Q: A phenylalanine on a helix stands out at this site on the target, a polymerase beta nucleotidyltransferase domain-containing protein from Candidatus Berkelbacteria.

The target sequence is: MKNTLGKINQEKINEIGEKYDLRFLILYGSASKNKLNEKSDIDIAFFGNDELSFEQQLELSSDLSSNIQIGYRILDLVDLKIANPLLKYEITQGGKLLYGDKTDFADYQVFAFKNYIDGESLRNLEKLMIKKRQKALAGAIT

The starting binder, a nanobody, is: QVQLQESGGGLVQAGGSLRLSCAASGNIFSISSVGWYRQAPGKEREFVAAIFGDGKTEYADSVKGRFTISRDNAKNTVYLQMNSLKPEDTAVYYCASLRNNYWGQGTQVTVSS

The two are predicted to dock like this:
Amino acid sequence: MKNTLGKINQEKINEIGEKYDLRFLILYGSASKNKLNEKSDIDIAFFGNDELSFEQQLELSSDLSSNIQIGYRILDLVDLKIANPLLKYEITQGGKLLYGDKTDFADYQVFAFKNYIDGESLRNLEKLMIKKRQKALAGAIT
Amino acid sequence: QVQLQESGGGLVQAGGSLRLSCAASGNIFSISSVGWYRQAPGKEREFVAAIFGDGKTEYADSVKGRFTISRDNAKNTVYLQMNSLKPEDTAVYYCASLRNNYWGQGTQVTVSS
Repeated sequence: MKNTLGKINQEKINEIGEKYDLRFLILYGSASKNKLNEKSDIDIAFFGNDELSFEQQLELSSDLSSNIQIGYRILDLVDLKIANPLLKYEITQGGKLLYGDKTDFADYQVFAFKNYIDGESLRNLEKLMIKKRQKALAGAIT
Repeated sequence: QVQLQESGGGLVQAGGSLRLSCAASGNIFSISSVGWYRQAPGKEREFVAAIFGDGKTEYADSVKGRFTISRDNAKNTVYLQMNSLKPEDTAVYYCASLRNNYWGQGTQVTVSS
């Protein structure tokens, strides 16, 4: 059973990266791990050197769909620049760089890791506050 | 299966208001960015507004200050509040998702003068 994405035309990917002035284009999720099943989406993240408008993101998605052999699958496109720290970490940790400078990407992986770690104490406080609220609600019902 | 369903269109007098809804059918709450487009008879489909995953918004110049896009994550729904409507706003309004250029069926908005 084939659980990998078909061949990627790197020349076409490079043309897309240049057209949209991308810093990175990253394959992540099940396709990057060779774990595609029949219903898996193809997950791609981009990082533009400048902000891309919604229209540009739709065009980018269309160009990628036309130049990556996705068959019957759905392409799911995410802007890495604005992703939350957990998603940034997941994309950079497990993702495969399709376009961009490898050294720049390695530096960004470190940044994404540090950004995720720095937010951990805030997430722990939020969890505590939710638990306190739930206890207060349960006590009031009792 | 992922389907987007627009609603809230109708006939309204100039200066009036309408609120459009784009609801996801099925479990697609992971939609991070949603946009609204519109198409008048004999014209190309044009961008109206978008809301991104981080909550940032984008508006066409022709609607800025009159239209407001928002998202209710609990209901998996995106809204387009349209105020101070003009006859040139008359069109079929579509919502769109970056997931495979997925489009809804559209909802008609007609603004009488």

How should I read the trials?

A: Every structure and binding outcome here is predicted by computer, and none is measured. Each trial is compared with the parent, the best design so far. Numbering is sequential along each chain, with no antibody scheme, and residues are the binder's unless marked as the target's.

Q: What does S33N/N100G do?

A: Ser33 in CDR1 rests against target Phe54, and Asn100 in CDR3 grazes target Ile74. The pair is predicted to be helpful, and this design becomes the parent. Asn33 only brushes target Phe54, but Gly100 makes a backbone-to-backbone hydrogen bond with target Leu75. Glycine's flexibility may let the loop meet that strand, though neither replacement is tested alone.

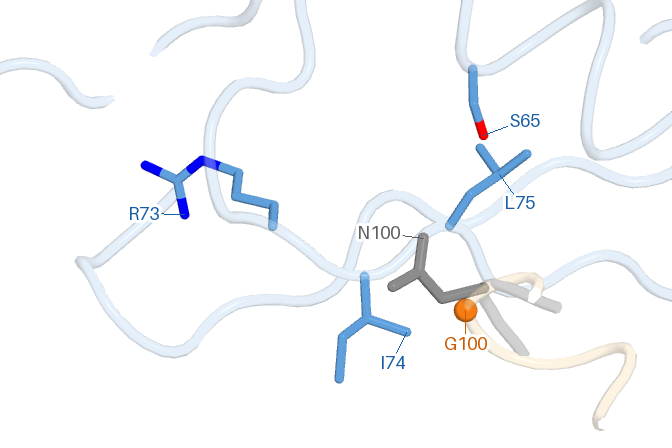
N100G near target Ile74 and Leu75, with the old side chain gray, the new residue orange and the target blue. These views use one predicted model apiece and draw its polar contacts as dashes; the description keeps to bonds found in a majority of the models.

Q: What about L98P/Y102G?

A: In CDR3, Leu98 lies against target Phe54, Gln57 and Leu58, and Tyr102 against target Ile74. The variant is a far poorer predicted binder. Pro98 keeps those helix contacts, but Gly102 has no stable partner, and both Gly100's hydrogen bond and Arg99's salt bridge to target Asp41 disappear. Proline's rigidity or the missing ring may unsettle the loop.

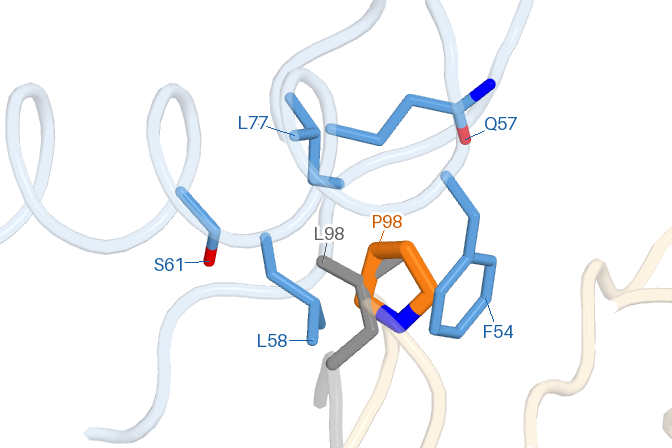
L98P beside target Phe54, Gln57, Leu58 and Leu77.

Q: And E58L/N101I?

A: Glu58 in CDR2 touches target Ser53 and hydrogen-bonds to the backbone of target Phe54, while Asn101 meets target Ser62. A much weaker binder is expected. No reliable pose emerges, so the new contacts are unknown. Leucine's side chain cannot make that hydrogen bond, which may contribute.

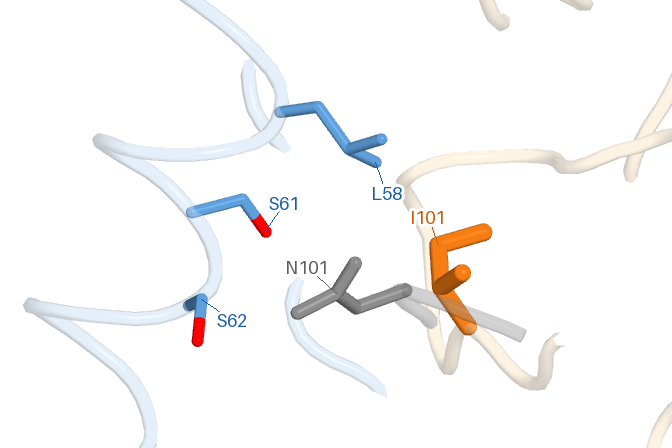
N101I, laid onto the parent's pose, near target Leu58, Ser61 and Ser62.

Q: How does G35Q/L98V fare?

A: Gly35 in CDR1 skims target Phe54, and Leu98 sits on the same helix. These replacements are predicted to be very harmful. The binder cannot be placed with confidence. Glutamine might crowd the target's ring, or valine might fill its space less well.

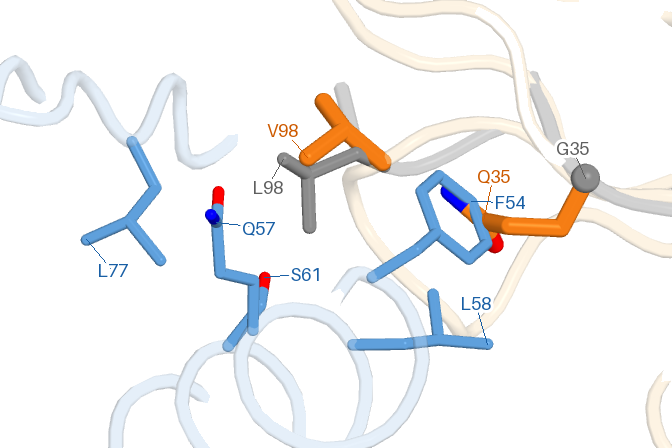
G35Q/L98V, laid onto the parent's pose, near target Phe54, Gln57 and Leu58.

Q: What happens with G35M/N101H?

A: Gly35 lightly touches target Phe54, and Asn101 contacts target Ser62. This is a much poorer predicted binder. Its pose is uncertain, and crowding at position 35 is plausible, although histidine could also be responsible.

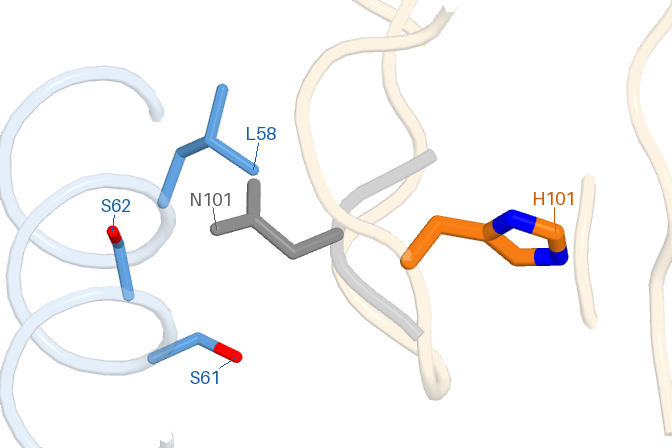
N101H beside target Leu58, Ser61 and Ser62.

Q: What of K56R/Y102W?

A: Lys56 in CDR2 forms a salt bridge with target Glu51, and Tyr102 leans on target Ile74. The pair is predicted to be harmless, with no clear gain, so the parent stays. Arg56 and Trp102 keep those interactions, probably because charge and aromatic character are conserved, though Arg99 loses contact with target Ile74 and its salt bridge to target Asp76.

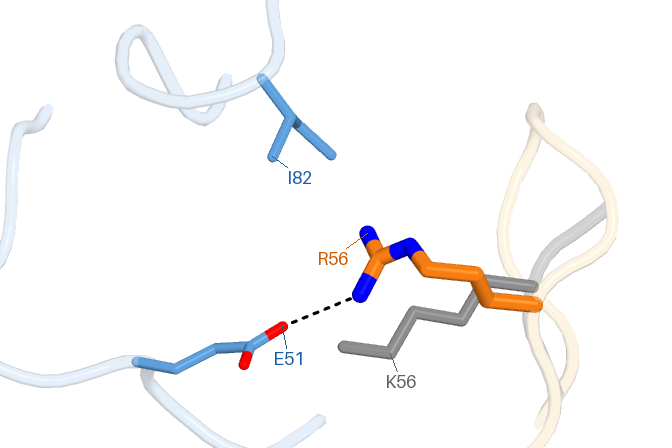
K56R with target Glu51 and Ile82.

Q: And L98I/N101A?

A: Leu98 contacts target Phe54, Gln57 and Leu58, while Asn101 touches target Ser62. The result is a better predicted binder and becomes the parent. Ile98 keeps the helix contacts, reaches target Leu77 and makes a backbone hydrogen bond to target Ser61. Ala101 sits against target Ser61 and Ser62, and Ala96 now meets target Leu58. Together, a reshaped hydrophobic side chain and a smaller neighbor may seat CDR3 more snugly.

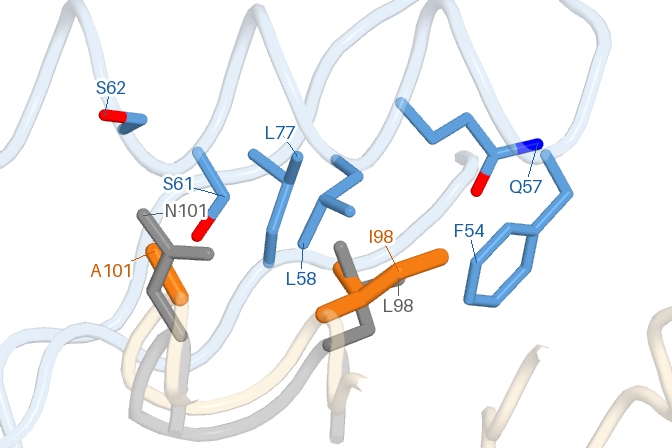
L98I/N101A among target Phe54, Leu58, Ser61, Ser62 and Leu77.

Q: What does F52W/K56R do?

A: Phe52 in CDR2 presses on target Phe54, and Lys56 pairs with target Glu51. Predicted binding is about the same, and the parent is kept. Trp52 covers target Ser53 as well as Phe54, but Arg56 makes no salt bridge and Glu58 leaves target Ser53. Gains and losses may cancel.

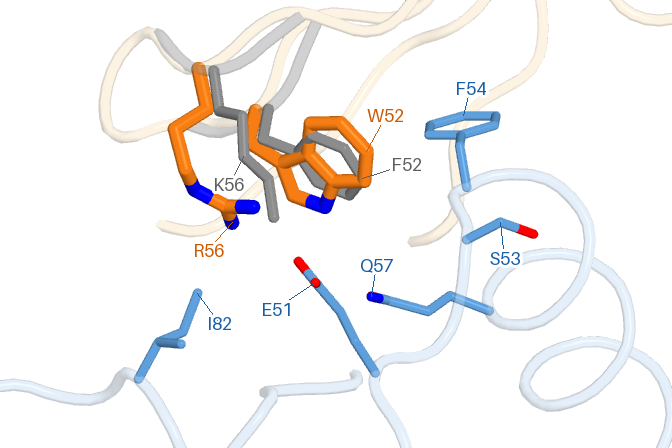
F52W/K56R near target Glu51, Ser53, Phe54 and Ile82.

Q: How about V34I/G35N?

A: Val34 and Gly35 both make only glancing contact with target Phe54. The variant is expected to be a far weaker binder. It has no dependable pose. Even asparagine may be too large at position 35, but isoleucine's share is unknown.

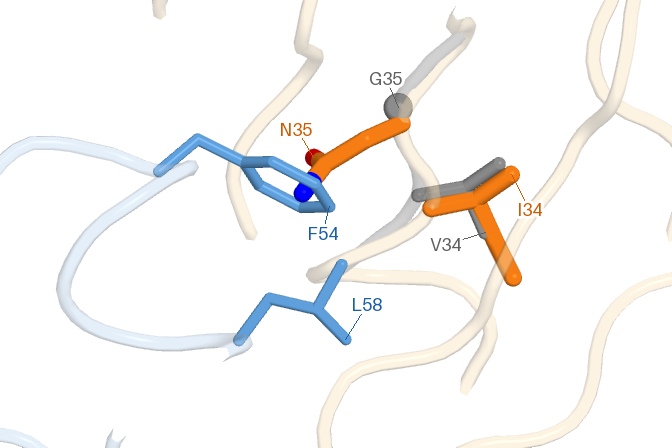
V34I/G35N, laid onto the parent's pose, near target Phe54 and Leu58.

Q: And I98V/G100L?

A: Ile98 contacts the target's helix and Leu77, while Gly100 bonds to target Leu75. The combination is predicted to be very harmful. Val98 keeps the packing partners but loses the hydrogen bond to target Ser61, and Leu100 loses the strand bond, merely brushing target Ile74. Leucine may disfavor a backbone shape that glycine allows.

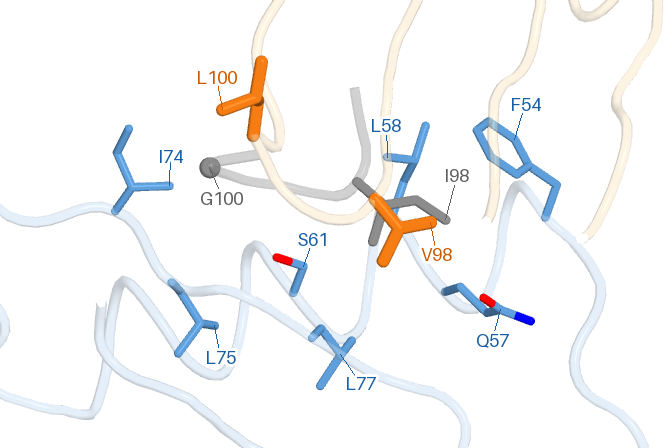
I98V/G100L with target Phe54, Ser61, Ile74 and Leu75.

Q: What comes of I98G/Y102K?

A: Ile98 nestles among target Phe54, Gln57, Leu58 and Leu77, and Tyr102 covers target Ile74. A much poorer predicted binder results. Gly98 hardly reaches the target, and Lys102 finds no lasting contact. Both hydrophobic patches probably lose cover, especially as Phe29 also leaves target Ile74.

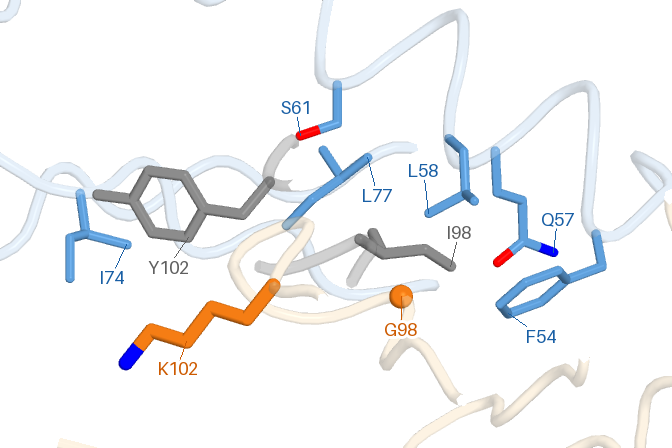
I98G/Y102K near target Phe54, Leu58, Ile74 and Leu77.

Q: What about G35R/K56R?

A: Gly35 grazes target Phe54, and Lys56 bridges to target Glu51. This design is expected to bind far more weakly. There is no trustworthy pose to inspect. Since K56R is tolerated in other pairings, bulky, charged Arg35 is the likelier cause.

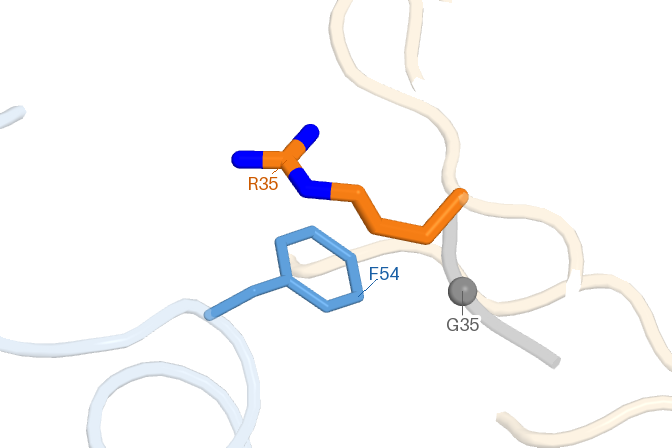
G35R beside target Phe54.

Q: How does D54S/Y102F fare?

A: The binder's Asp54, in CDR2, just reaches target Ile82, and Tyr102 lies on target Ile74. The replacements are predicted to be harmless but bring no clear benefit, so neither is kept. Ser54 has no persistent contact, while Phe102 still covers target Ile74, suggesting that the ring matters more than the hydroxyl.

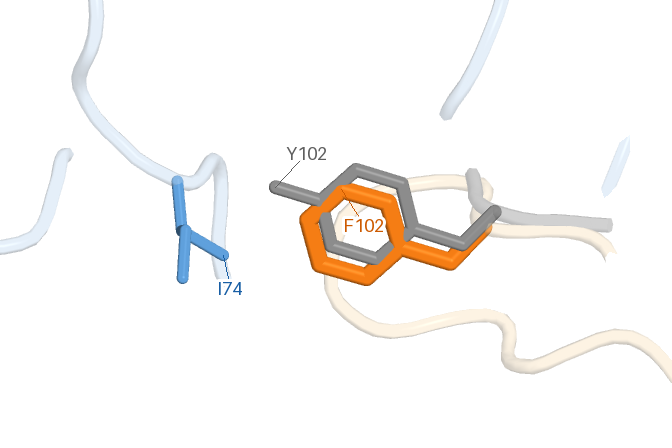
Y102F beside target Ile74.

Q: And D54H/G100L?

A: Asp54 skims target Ile82, and Gly100 hydrogen-bonds to target Leu75. This is a far poorer predicted binder. His54 now rests on target Ile82 and Leu100 on target Ile74, but the strand bond is gone, and Phe29 and Arg99 lose target Ile74. The added packing apparently cannot make up for the arrangement glycine permits.

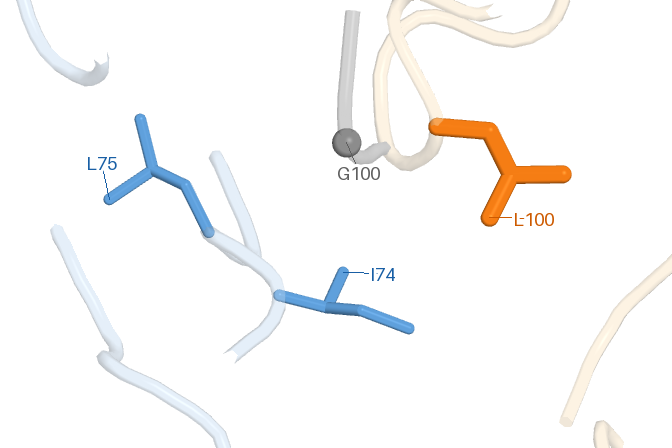
G100L with target Ile74 and Leu75.

Q: What does V34I/G35Y do?

A: Val34 and Gly35 lie just within reach of target Phe54. The pair is predicted to be very harmful. With the pose unresolved, contacts offer no explanation, though tyrosine may well lack room at position 35.

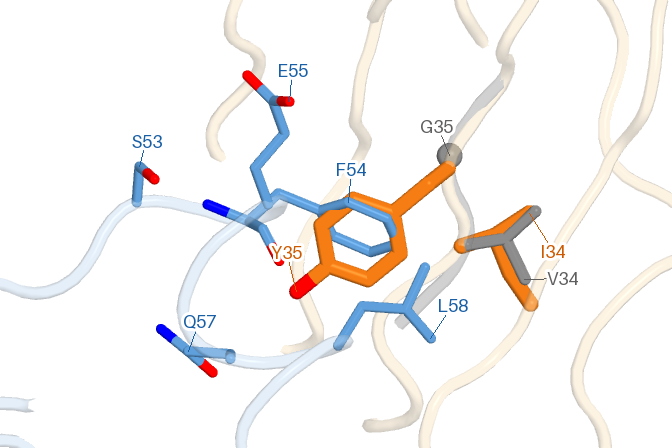
V34I/G35Y, laid onto the parent's pose, near target Phe54, Glu55 and Leu58.

Q: Which design is best overall?

A: It carries S33N/L98I/N100G/N101A and is expected to be a far stronger binder than the starting design, with a confidently modelled interface.

Its sequence is: QVQLQESGGGLVQAGGSLRLSCAASGNIFSISNVGWYRQAPGKEREFVAAIFGDGKTEYADSVKGRFTISRDNAKNTVYLQMNSLKPEDTAVYYCASIRGAYWGQGTQVTVSS

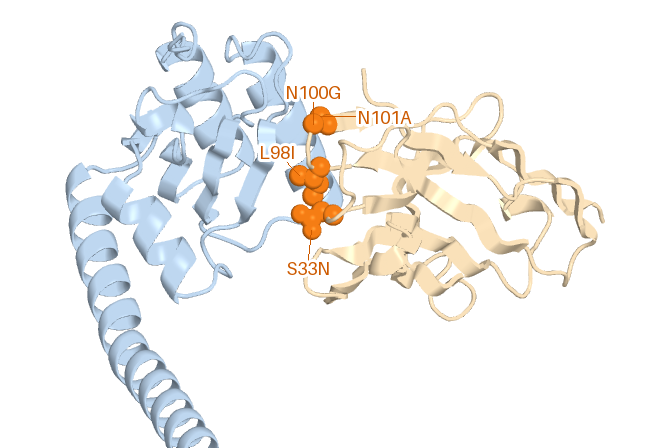
The whole final complex, with the target pale blue, the binder pale orange and side chains that differ from the start as orange spheres.

Q: What does this target want from a binder?

A: The predictions favor a largely hydrophobic cradle around target Phe54 and Leu58, built from framework Tyr37, Phe47 and Trp103 together with Ala50, Phe52, Ala96 and Ile98. In CDR3 they favor isoleucine at 98 reaching target Leu77, glycine at 100 bonding to target Leu75, a small residue at 101, and an aromatic ring at 102 over target Ile74. Around these, positive Lys56 and Arg99 pair with target Glu51 and Asp41, while Glu58 bonds to the target's backbone.

They disfavor designs that put any of the tested side chains at 35, leucine at 58 or 100, proline, valine or glycine at 98, or no ring at 102. Because the replacements all come in pairs, each single-position preference remains an inference.